Binder design against a bacterial HRDC domain-containing protein

This site asks a binder to handle two kinds of chemistry side by side. A largely nonpolar stretch of glycine, valine, proline and tyrosine lies next to arginines and an aspartate, so the binder must cover a greasy surface while negotiating charges of both signs.

The target, an HRDC domain-containing protein from bacteria, has the sequence: MLSGTGSSGHAPKASSRASAPEAVLDAAALALFERLRAHRMQVASREGVPPYVVASDRSLRDLALLRPRNRDQLLLAHGIGPAKADKYGAGLLEVIAAAG

The starting design is an 81-residue minibinder: SNSDVDDFILFFYKAPNISTEKIREYGKAFIEEYPEDEPELSEEAKEFLKFLKEVIALLDAGNKEGYYKLRDKFLKERGLQ

Here is the predicted structure of the unmutated complex.
Amino acid sequence: MLSGTGSSGHAPKASSRASAPEAVLDAAALALFERLRAHRMQVASREGVPPYVVASDRSLRDLALLRPRNRDQLLLAHGIGPAKADKYGAGLLEVIAAAG
Amino acid sequence: SNSDVDDFILFFYKAPNISTEKIREYGKAFIEEYPEDEPELSEEAKEFLKFLKEVIALLDAGNKEGYYKLRDKFLKERGLQ
């Protein structure tokens, strides 16, 4: 929605986050997501593949929230299987660590 | 906004030598990740997915000439060629 209506309120709804995807990124996670996207573009250009082949936007949003510190944690992210972790994981972890 | 779609469009522009086999594979995988009827898709994403489906249909039929013509038209409409 358009709003930055945001007084830093309080009174978040007590209601659940049932079925709502946890896709909302705070400022730090958004910044990390953008850095991950920039890194992904560099890798994808070098590899000659579309960027989503390295990691989809959904995967990168998940990484920005999870902030994995090692390969085992990286595998917990959406769309990151062993092959992607092996091929692209070190670069992704480096970006995440530098944000921390 | 700028999404996997924009990045994939740029991939077509930046990789003129990619094999049609890889284009077909990448296109099919992208459609599986972003089905056209998904309600959260932008109009731009829907247009790109429709383009990809046409690309895949042409390549599945062995019609490389049709693919190159369609690709060129798509990129030209976006000012990339």
């Amino acid at each position: 929605m358009l709003s930055g209506t945001g007084s830093s309120g309080h009174a978040p709804k007590a209601s659940s986050r049932a079925s709502a995807p946890e896709a909302v990124l705070d400022a730090a996670a958004l910044a990390l997501f953008e850095r991950l996207r920039a890194h992904r573009m560099q890798v994808a250009s070098r590899e000659g593949v579309p960027p989503y082949v390295v990691a989809s936007d959904r995967s990168l949003r998940d990484l920005a929230l999870l902030r994995p510190r090692n390969r085992d944690q990286l595998l917990l992210a959406h769309g990151i299987g062993p092959a992607k972790a092996d091929k692209y994981g070190a670069g992704l972890l480096e970006v995440i660590a530098a944000a921390g | 906004s700028n999404s996997d779609v924009d990045d994939f469009i740029l991939f077509f522009y930046k990789a003129p030598n990619i094999s049609t086999e890889k284009i077909r594979e990448y296109g099919k995988a992208f459609i599986e990740e972003y089905p056209e009827d998904e309600p959260e898709l932008s109009e731009e994403a829907k247009e790109f997915l429709k383009f990809l489906k046409e690309v895949i249909a042409l390549l599945d039929a062995g019609n490389k000439e049709g693919y190159y013509k369609l690709r060129d038209k798509f990129l030209k409409e976006r000012g990339l060629q």

All structures and changes in binding described here are computed predictions, not measurements.

At the start, the binder's first helix meets both surfaces. Its Asp4 forms a salt bridge with target Arg40, its Asp7 bridges to target Arg37 and Arg40, and both lie near the like charge of target Asp57. Binder Phe8 and Phe11, with Tyr26 and Phe30 from the second helix, cover the target between Gly48 and Tyr52. Each variant is built on, and compared with, the best design so far, called the working design.

Variant 1. With D7I and F8I, the binder is predicted to be weaker than the working design. Binder Asp7 offers a carboxylate to two target arginines, and Phe8 lays a ring against target Pro50 and Tyr52. Isoleucine supplies neither charge nor ring, but the variant has no reliable pose, and either swap could be responsible.

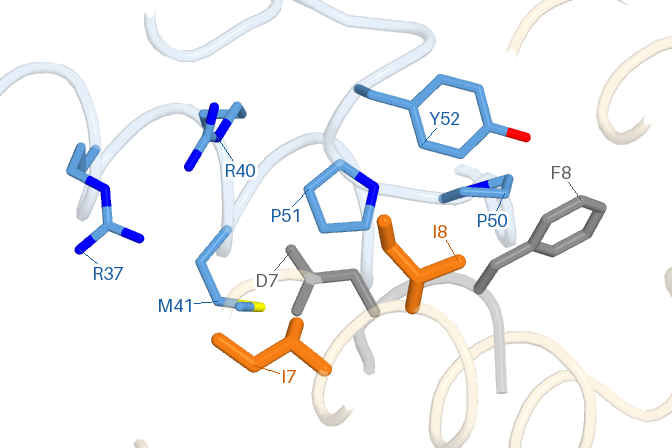
D7I and F8I near target Arg37, Arg40, Pro50 and Tyr52, with old side chains in gray, new ones in orange and target residues in blue. Throughout, dashed lines are the polar contacts of just the one model drawn; the text follows the consensus of the predictions, so the two can differ.

Variant 2. The model estimates that D4M with Y26W diminishes binding. Methionine cannot reproduce binder Asp4's salt bridge to target Arg40, while tryptophan enlarges the ring that rests on target Val49 and Pro50. The complex is too uncertain to show what either new side chain does.

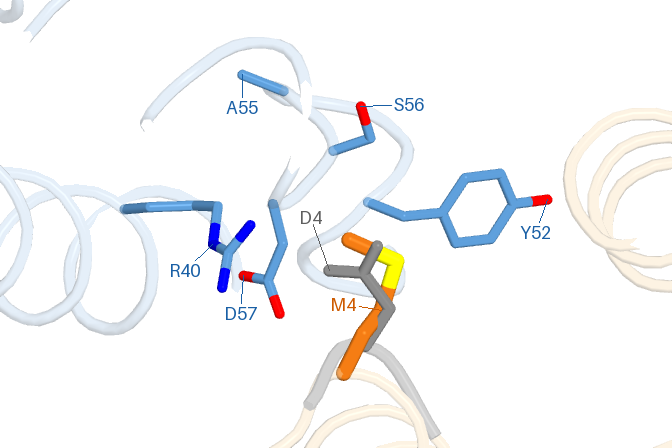
D4M, with the variant laid onto the earlier pose, near target Arg40, Ser56 and Asp57.

Variant 3. The F11Y and E38R variant is expected to bind about as tightly as the working design, which stays unchanged. The pose shifts, but binder Tyr11 keeps phenylalanine's packing on target Gly48, Val49 and Pro50 and adds a hydrogen bond to the Gly48 backbone. That bond may only repay the cost of taking a hydroxyl out of water. Binder loop position 38 has no lasting contact with either side chain.

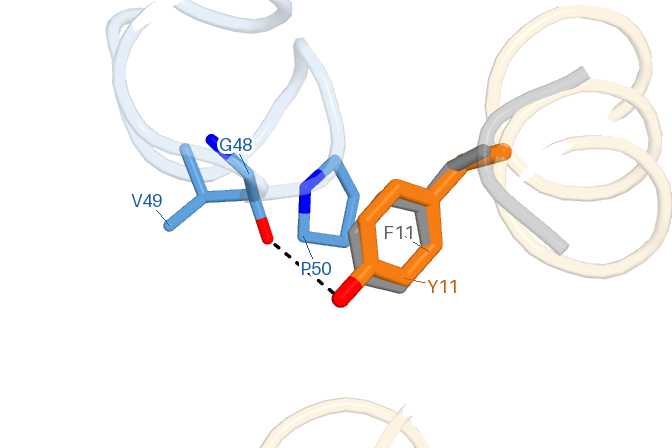
F11Y beside target Gly48, Val49 and Pro50.

Variant 4. Together, D7E and Y34K reduce predicted affinity. Glutamate keeps the binder's charge at position 7 but extends it by one carbon, and lysine replaces a loop tyrosine that only grazes target Ser56. The longer acid may fit the arginines poorly, though without a dependable pose the lysine remains a suspect too.

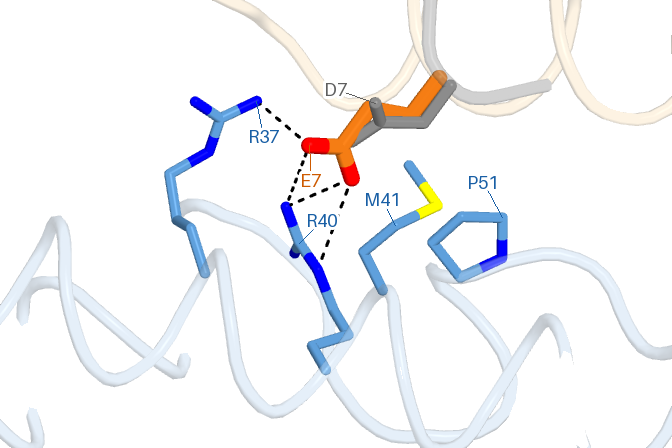
D7E near target Arg37, Arg40, Met41 and Pro51.

Variant 5. The prediction places S3D with D4L below the working design. Binder Ser3 only brushes target Arg37 and Asp57, whereas Asp4 holds a salt bridge and a hydrogen bond to the target backbone. Moving the acid one place earlier apparently fails to replace these, although no trustworthy pose emerges to confirm it.

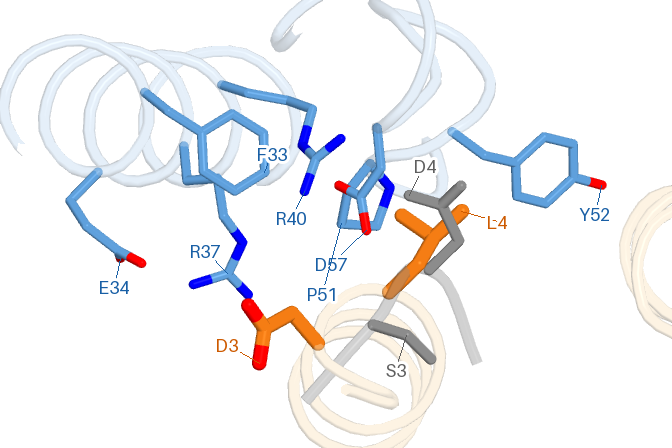
S3D and D4L near target Arg37, Arg40 and Asp57.

Variant 6. With F11L, the binder is predicted to be comparable to the working design, and the swap is not kept. Binder Leu11 retains target Pro50 but loses Gly48 and Val49, and binder Asp7 loses both salt bridges. Meanwhile, binder Glu33 gains a hydrogen bond to target Ser56 and a salt bridge to target Lys84, which may offset the losses.

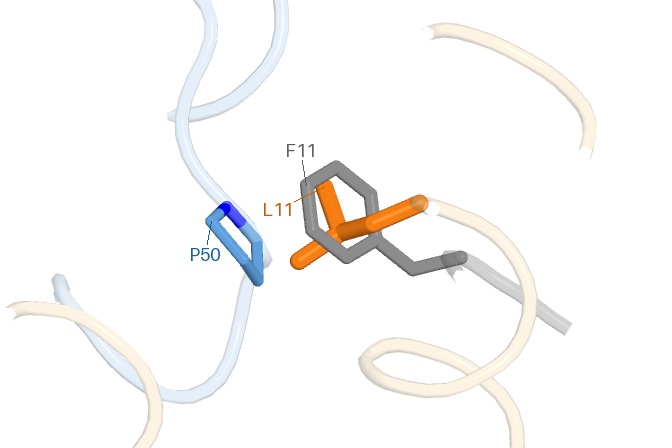
F11L beside target Pro50, with the old binder laid onto the new pose.

Variant 7. The model estimates that A15Y with Y26W greatly boosts binding, and this becomes the working design. In a binder loop, Tyr15 packs against target Gly48, where alanine had no steady contact. Binder Trp26 keeps the packing on target Val49 and Pro50 and the backbone hydrogen bond to Tyr52, and also reaches Val53. Binder Ser1 and Glu33 gain hydrogen bonds to target Asp57 and Ser56 respectively, and binder Asp7 is no longer close to Asp57.

Broader aromatic cover of the nonpolar stretch is a plausible cause, but neither swap is tested alone. Y26W also appears in variant 2, which makes D4M the likelier problem there.

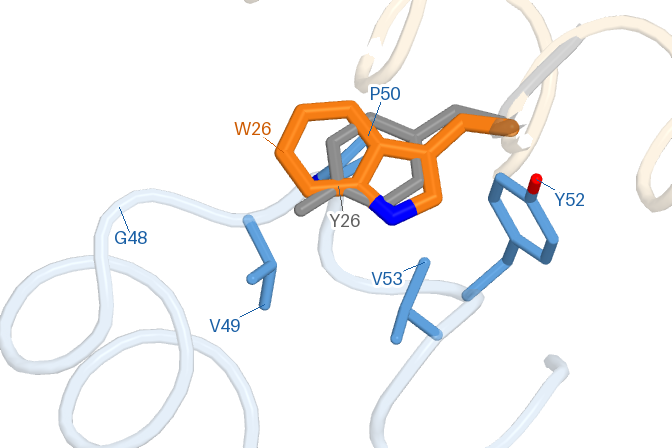
Y26W near target Val49, Pro50, Tyr52 and Val53, with the old binder laid onto the new pose.

Variant 8. The D4E variant is expected to bind far less tightly than the working design. Binder Glu4 still contacts target Ser56 and Asp57, but loses aspartate's salt bridge to Arg40 and its packing on Tyr52. Binder Ser1 also lets go of target Asp57, and binder Phe30 loses its backbone hydrogen bond to target Tyr52. Since the charge is unchanged, side-chain length appears critical here.

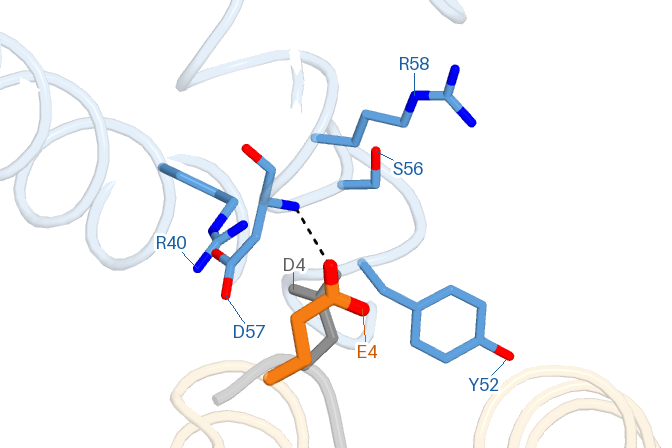
D4E among target Arg40, Tyr52, Ser56 and Asp57.

Variant 9. The A29E swap sharply reduces predicted affinity. In the binder's second helix, Ala29 only skims target Tyr52, while glutamate packs against it. Yet binder Ser1 loses its contacts with target Asp57, and Asp4 loses its backbone hydrogen bond to that residue. A carboxylate pressed against an aromatic ring may be costly to desolvate and may disturb the fit.

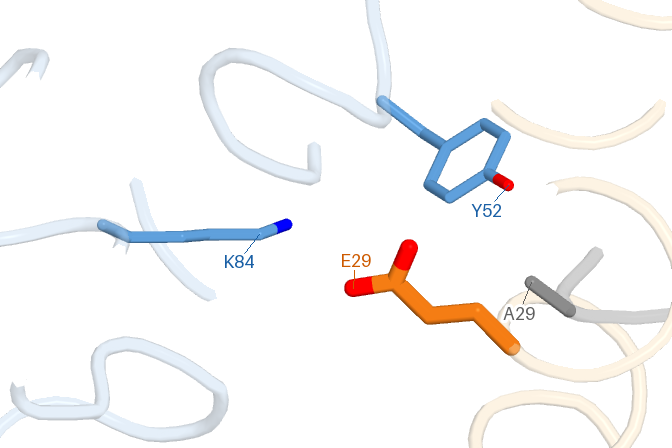
A29E near target Tyr52 and Lys84.

Variant 10. The prediction places Y34E below the working design. Binder Tyr34 lightly touches target Ser56 and Asp57, whereas glutamate makes no steady contact. The same Ser1 and Asp4 contacts are lost as in variant 9. An additional acid near target Asp57 may be repelled, or the ring may help support the binder's loop.

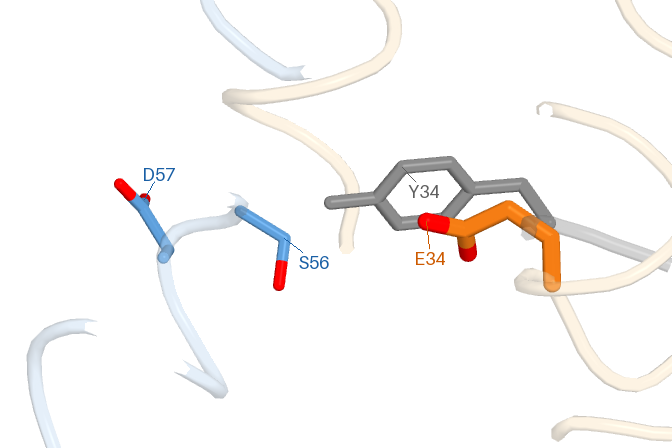
Y34E near target Ser56 and Asp57.

Variant 11. With F8L and E44D, the binder is predicted to be much weaker. Binder Leu8 still packs on target Pro50 and Tyr52, and position 44 in the third helix stays out of contact. However, binder Asp7 loses target Arg40, Tyr15 loses target Gly48, and Asp4 loses its backbone bond to target Asp57. A new salt bridge from binder Glu38 to target Arg58 does not make up the difference. Leucine may fill the space less well than a flat ring, though E44D could contribute.

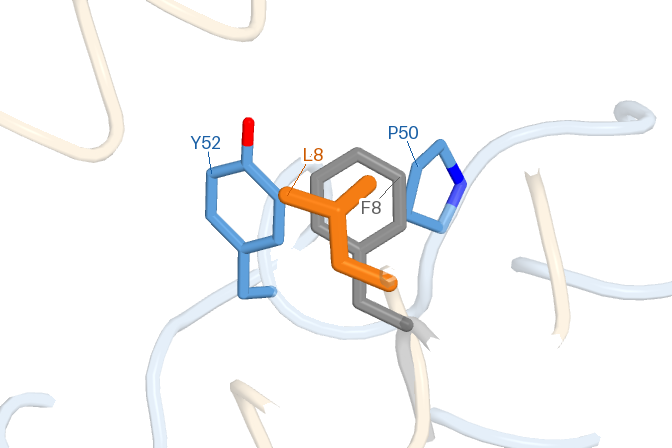
F8L beside target Pro50 and Tyr52.

Variant 12. The model estimates that F8L with Y15P greatly diminishes binding. This time binder Leu8 packs only on target Tyr52, and Pro15 gives up the tyrosine's contact with target Gly48. The binder's hold on target Asp57 also loosens. A second large loss with Leu8 suggests that phenylalanine matters, but proline could separately distort the loop.

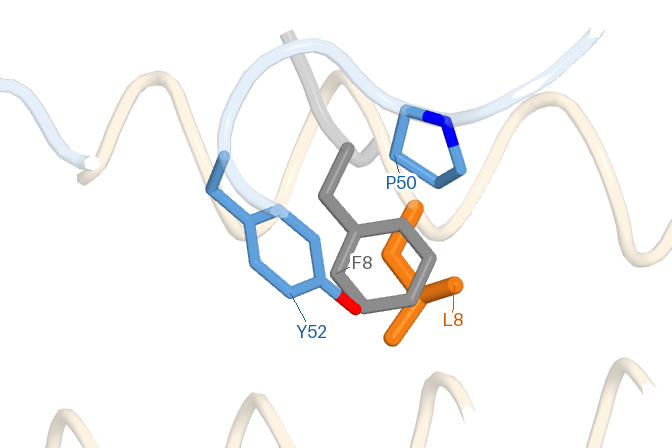
F8L near target Pro50 and Tyr52.

Variant 13. The D7G and F11T variant is expected to bind far less tightly. Binder Gly7 loses both arginine salt bridges and only grazes target Pro51, while Thr11 keeps Pro50 alone of its three target partners. Contacts with target Asp57 are lost too, although binder Glu38 pairs with target Arg58. Both swaps shrink the interface, and both residues form helices less readily, so the blame cannot be divided.

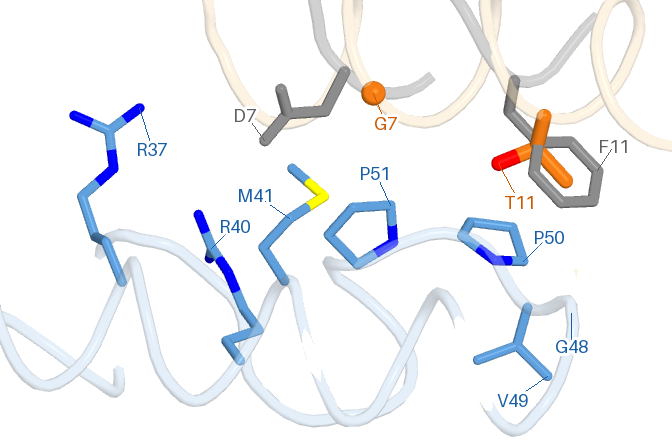
D7G and F11T near target Arg37, Arg40, Val49, Pro50 and Pro51.

Variant 14. Together, S1H and E38F sharply reduce predicted affinity. Binder Ser1 hydrogen-bonds to target Asp57 and, through its backbone, to Glu22, whereas histidine merely brushes Glu22. Binder Phe38 finds no steady partner. The pose shifts, costing contacts with target Gly48, Tyr52 and Asp57. The bulkier terminus may fit badly, though an exposed phenylalanine could also unsettle the loop.

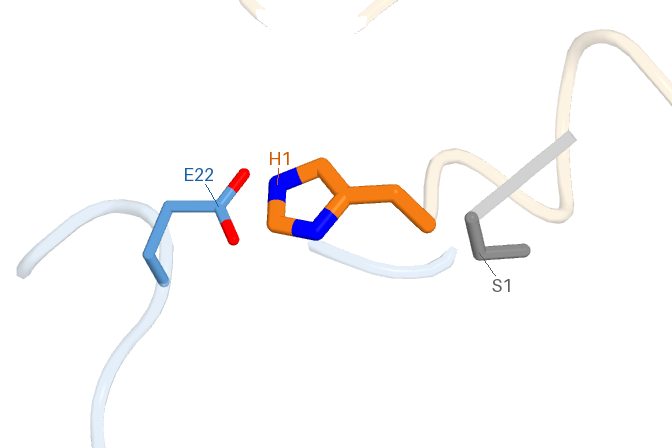
S1H near target Glu22, with the old binder laid onto the new pose.

Variant 15. The prediction places G27S with E40I above the working design, and both swaps are carried forward. Binder Gly27 sits just within reach of target Tyr52, and binder Glu40 lies near the like charge of target Glu22. Neither replacement makes a steady target contact. Removing that repulsion could help, as could replacing a flexible glycine in the second helix, but no new contact accounts for the gain.

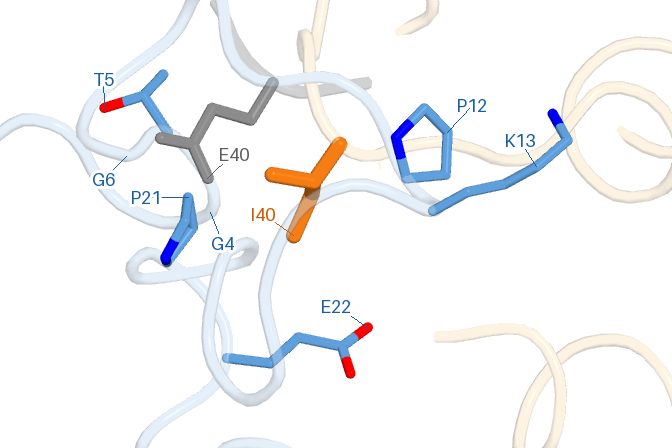
E40I near target Lys13, Pro21 and Glu22.

Variant 16. With D7N and F11D, the binder is predicted to be much weaker, and its pose cannot be placed reliably. Asparagine removes the binder charge facing target Arg37 and Arg40, while aspartate puts a charge where the ring covered target Gly48, Val49 and Pro50. Each swap plausibly mismatches its patch.

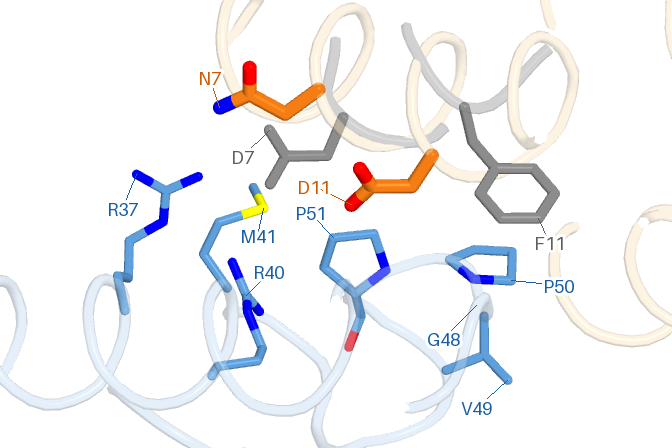
D7N and F11D, with the variant laid onto the earlier pose, near target Arg37, Arg40, Val49 and Pro50.

Variant 17. The model estimates that A29L with I40E leaves binding about the same, and neither is adopted. Binder Leu29, like alanine, only skims target Tyr52, so the trouble in variant 9 may come from charge more than size. Restored binder Glu40 has no steady contact. This hints that Ser27 matters more than Ile40 in variant 15, unless Leu29 is masking a loss.

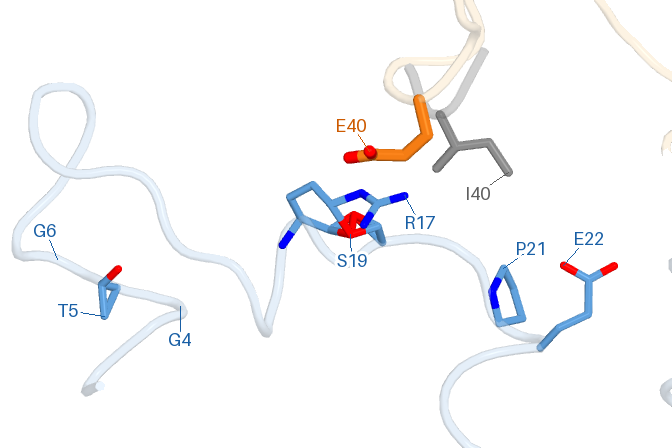
I40E near target Arg17, Pro21 and Glu22.

Variant 18. The P39M variant is expected to bind more tightly and becomes the working design. Binder Pro39 has no steady contact, whereas methionine packs against target Arg58. Its long, flexible side chain probably suits the hydrocarbon part of the arginine, and removing proline may also free the loop.

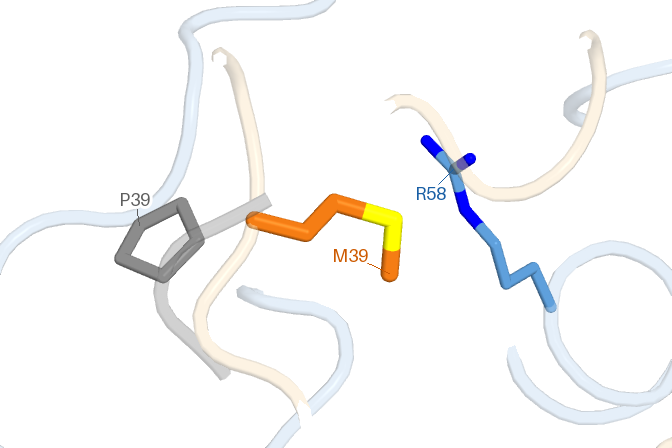
P39M beside target Arg58, with the old binder laid onto the new pose.

The best design overall is variant 18, which carries A15Y, Y26W, G27S, P39M and E40I. It is predicted to bind far better than the starting design, with a confidently modelled interface.

Its sequence is: SNSDVDDFILFFYKYPNISTEKIREWSKAFIEEYPEDEMILSEEAKEFLKFLKEVIALLDAGNKEGYYKLRDKFLKERGLQ

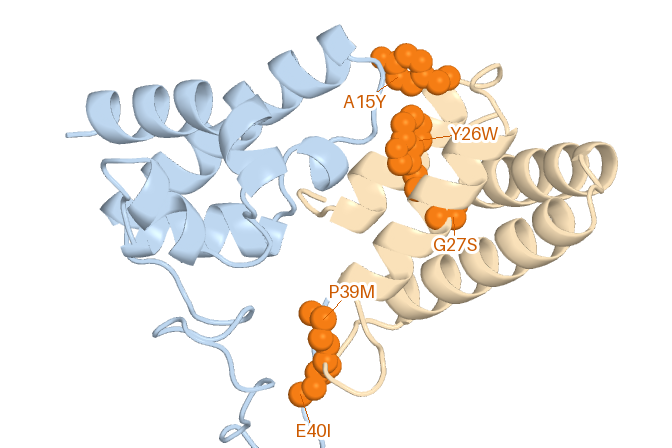
The final complex, with the target in pale blue, the binder in pale orange and side chains that differ from the start as orange spheres.

For this target, the predictions favor broad aromatic cover from Gly48 to Val53, supplied by binder Phe8, Phe11, Tyr15, Trp26 and Phe30. Binder position 11 tolerates tyrosine or leucine in the starting design, while variants with a small polar or charged residue there, or an aliphatic one at position 8, fare poorly, always alongside a second swap.

Facing target Arg37 and Arg40, the predictions favor short acids at binder positions 4 and 7. The evidence is clearest for Asp4, where even glutamate is costly, whereas Asp7 is only ever replaced in paired swaps. At the rim, binder Glu33 hydrogen-bonds to target Ser56 and His78, and Met39 offers nonpolar packing to target Arg58. The predictions also support keeping binder Ser27 and, tentatively, a small residue at position 1, and they argue against acids at binder positions 29 and 34, next to target Tyr52 and Asp57 respectively.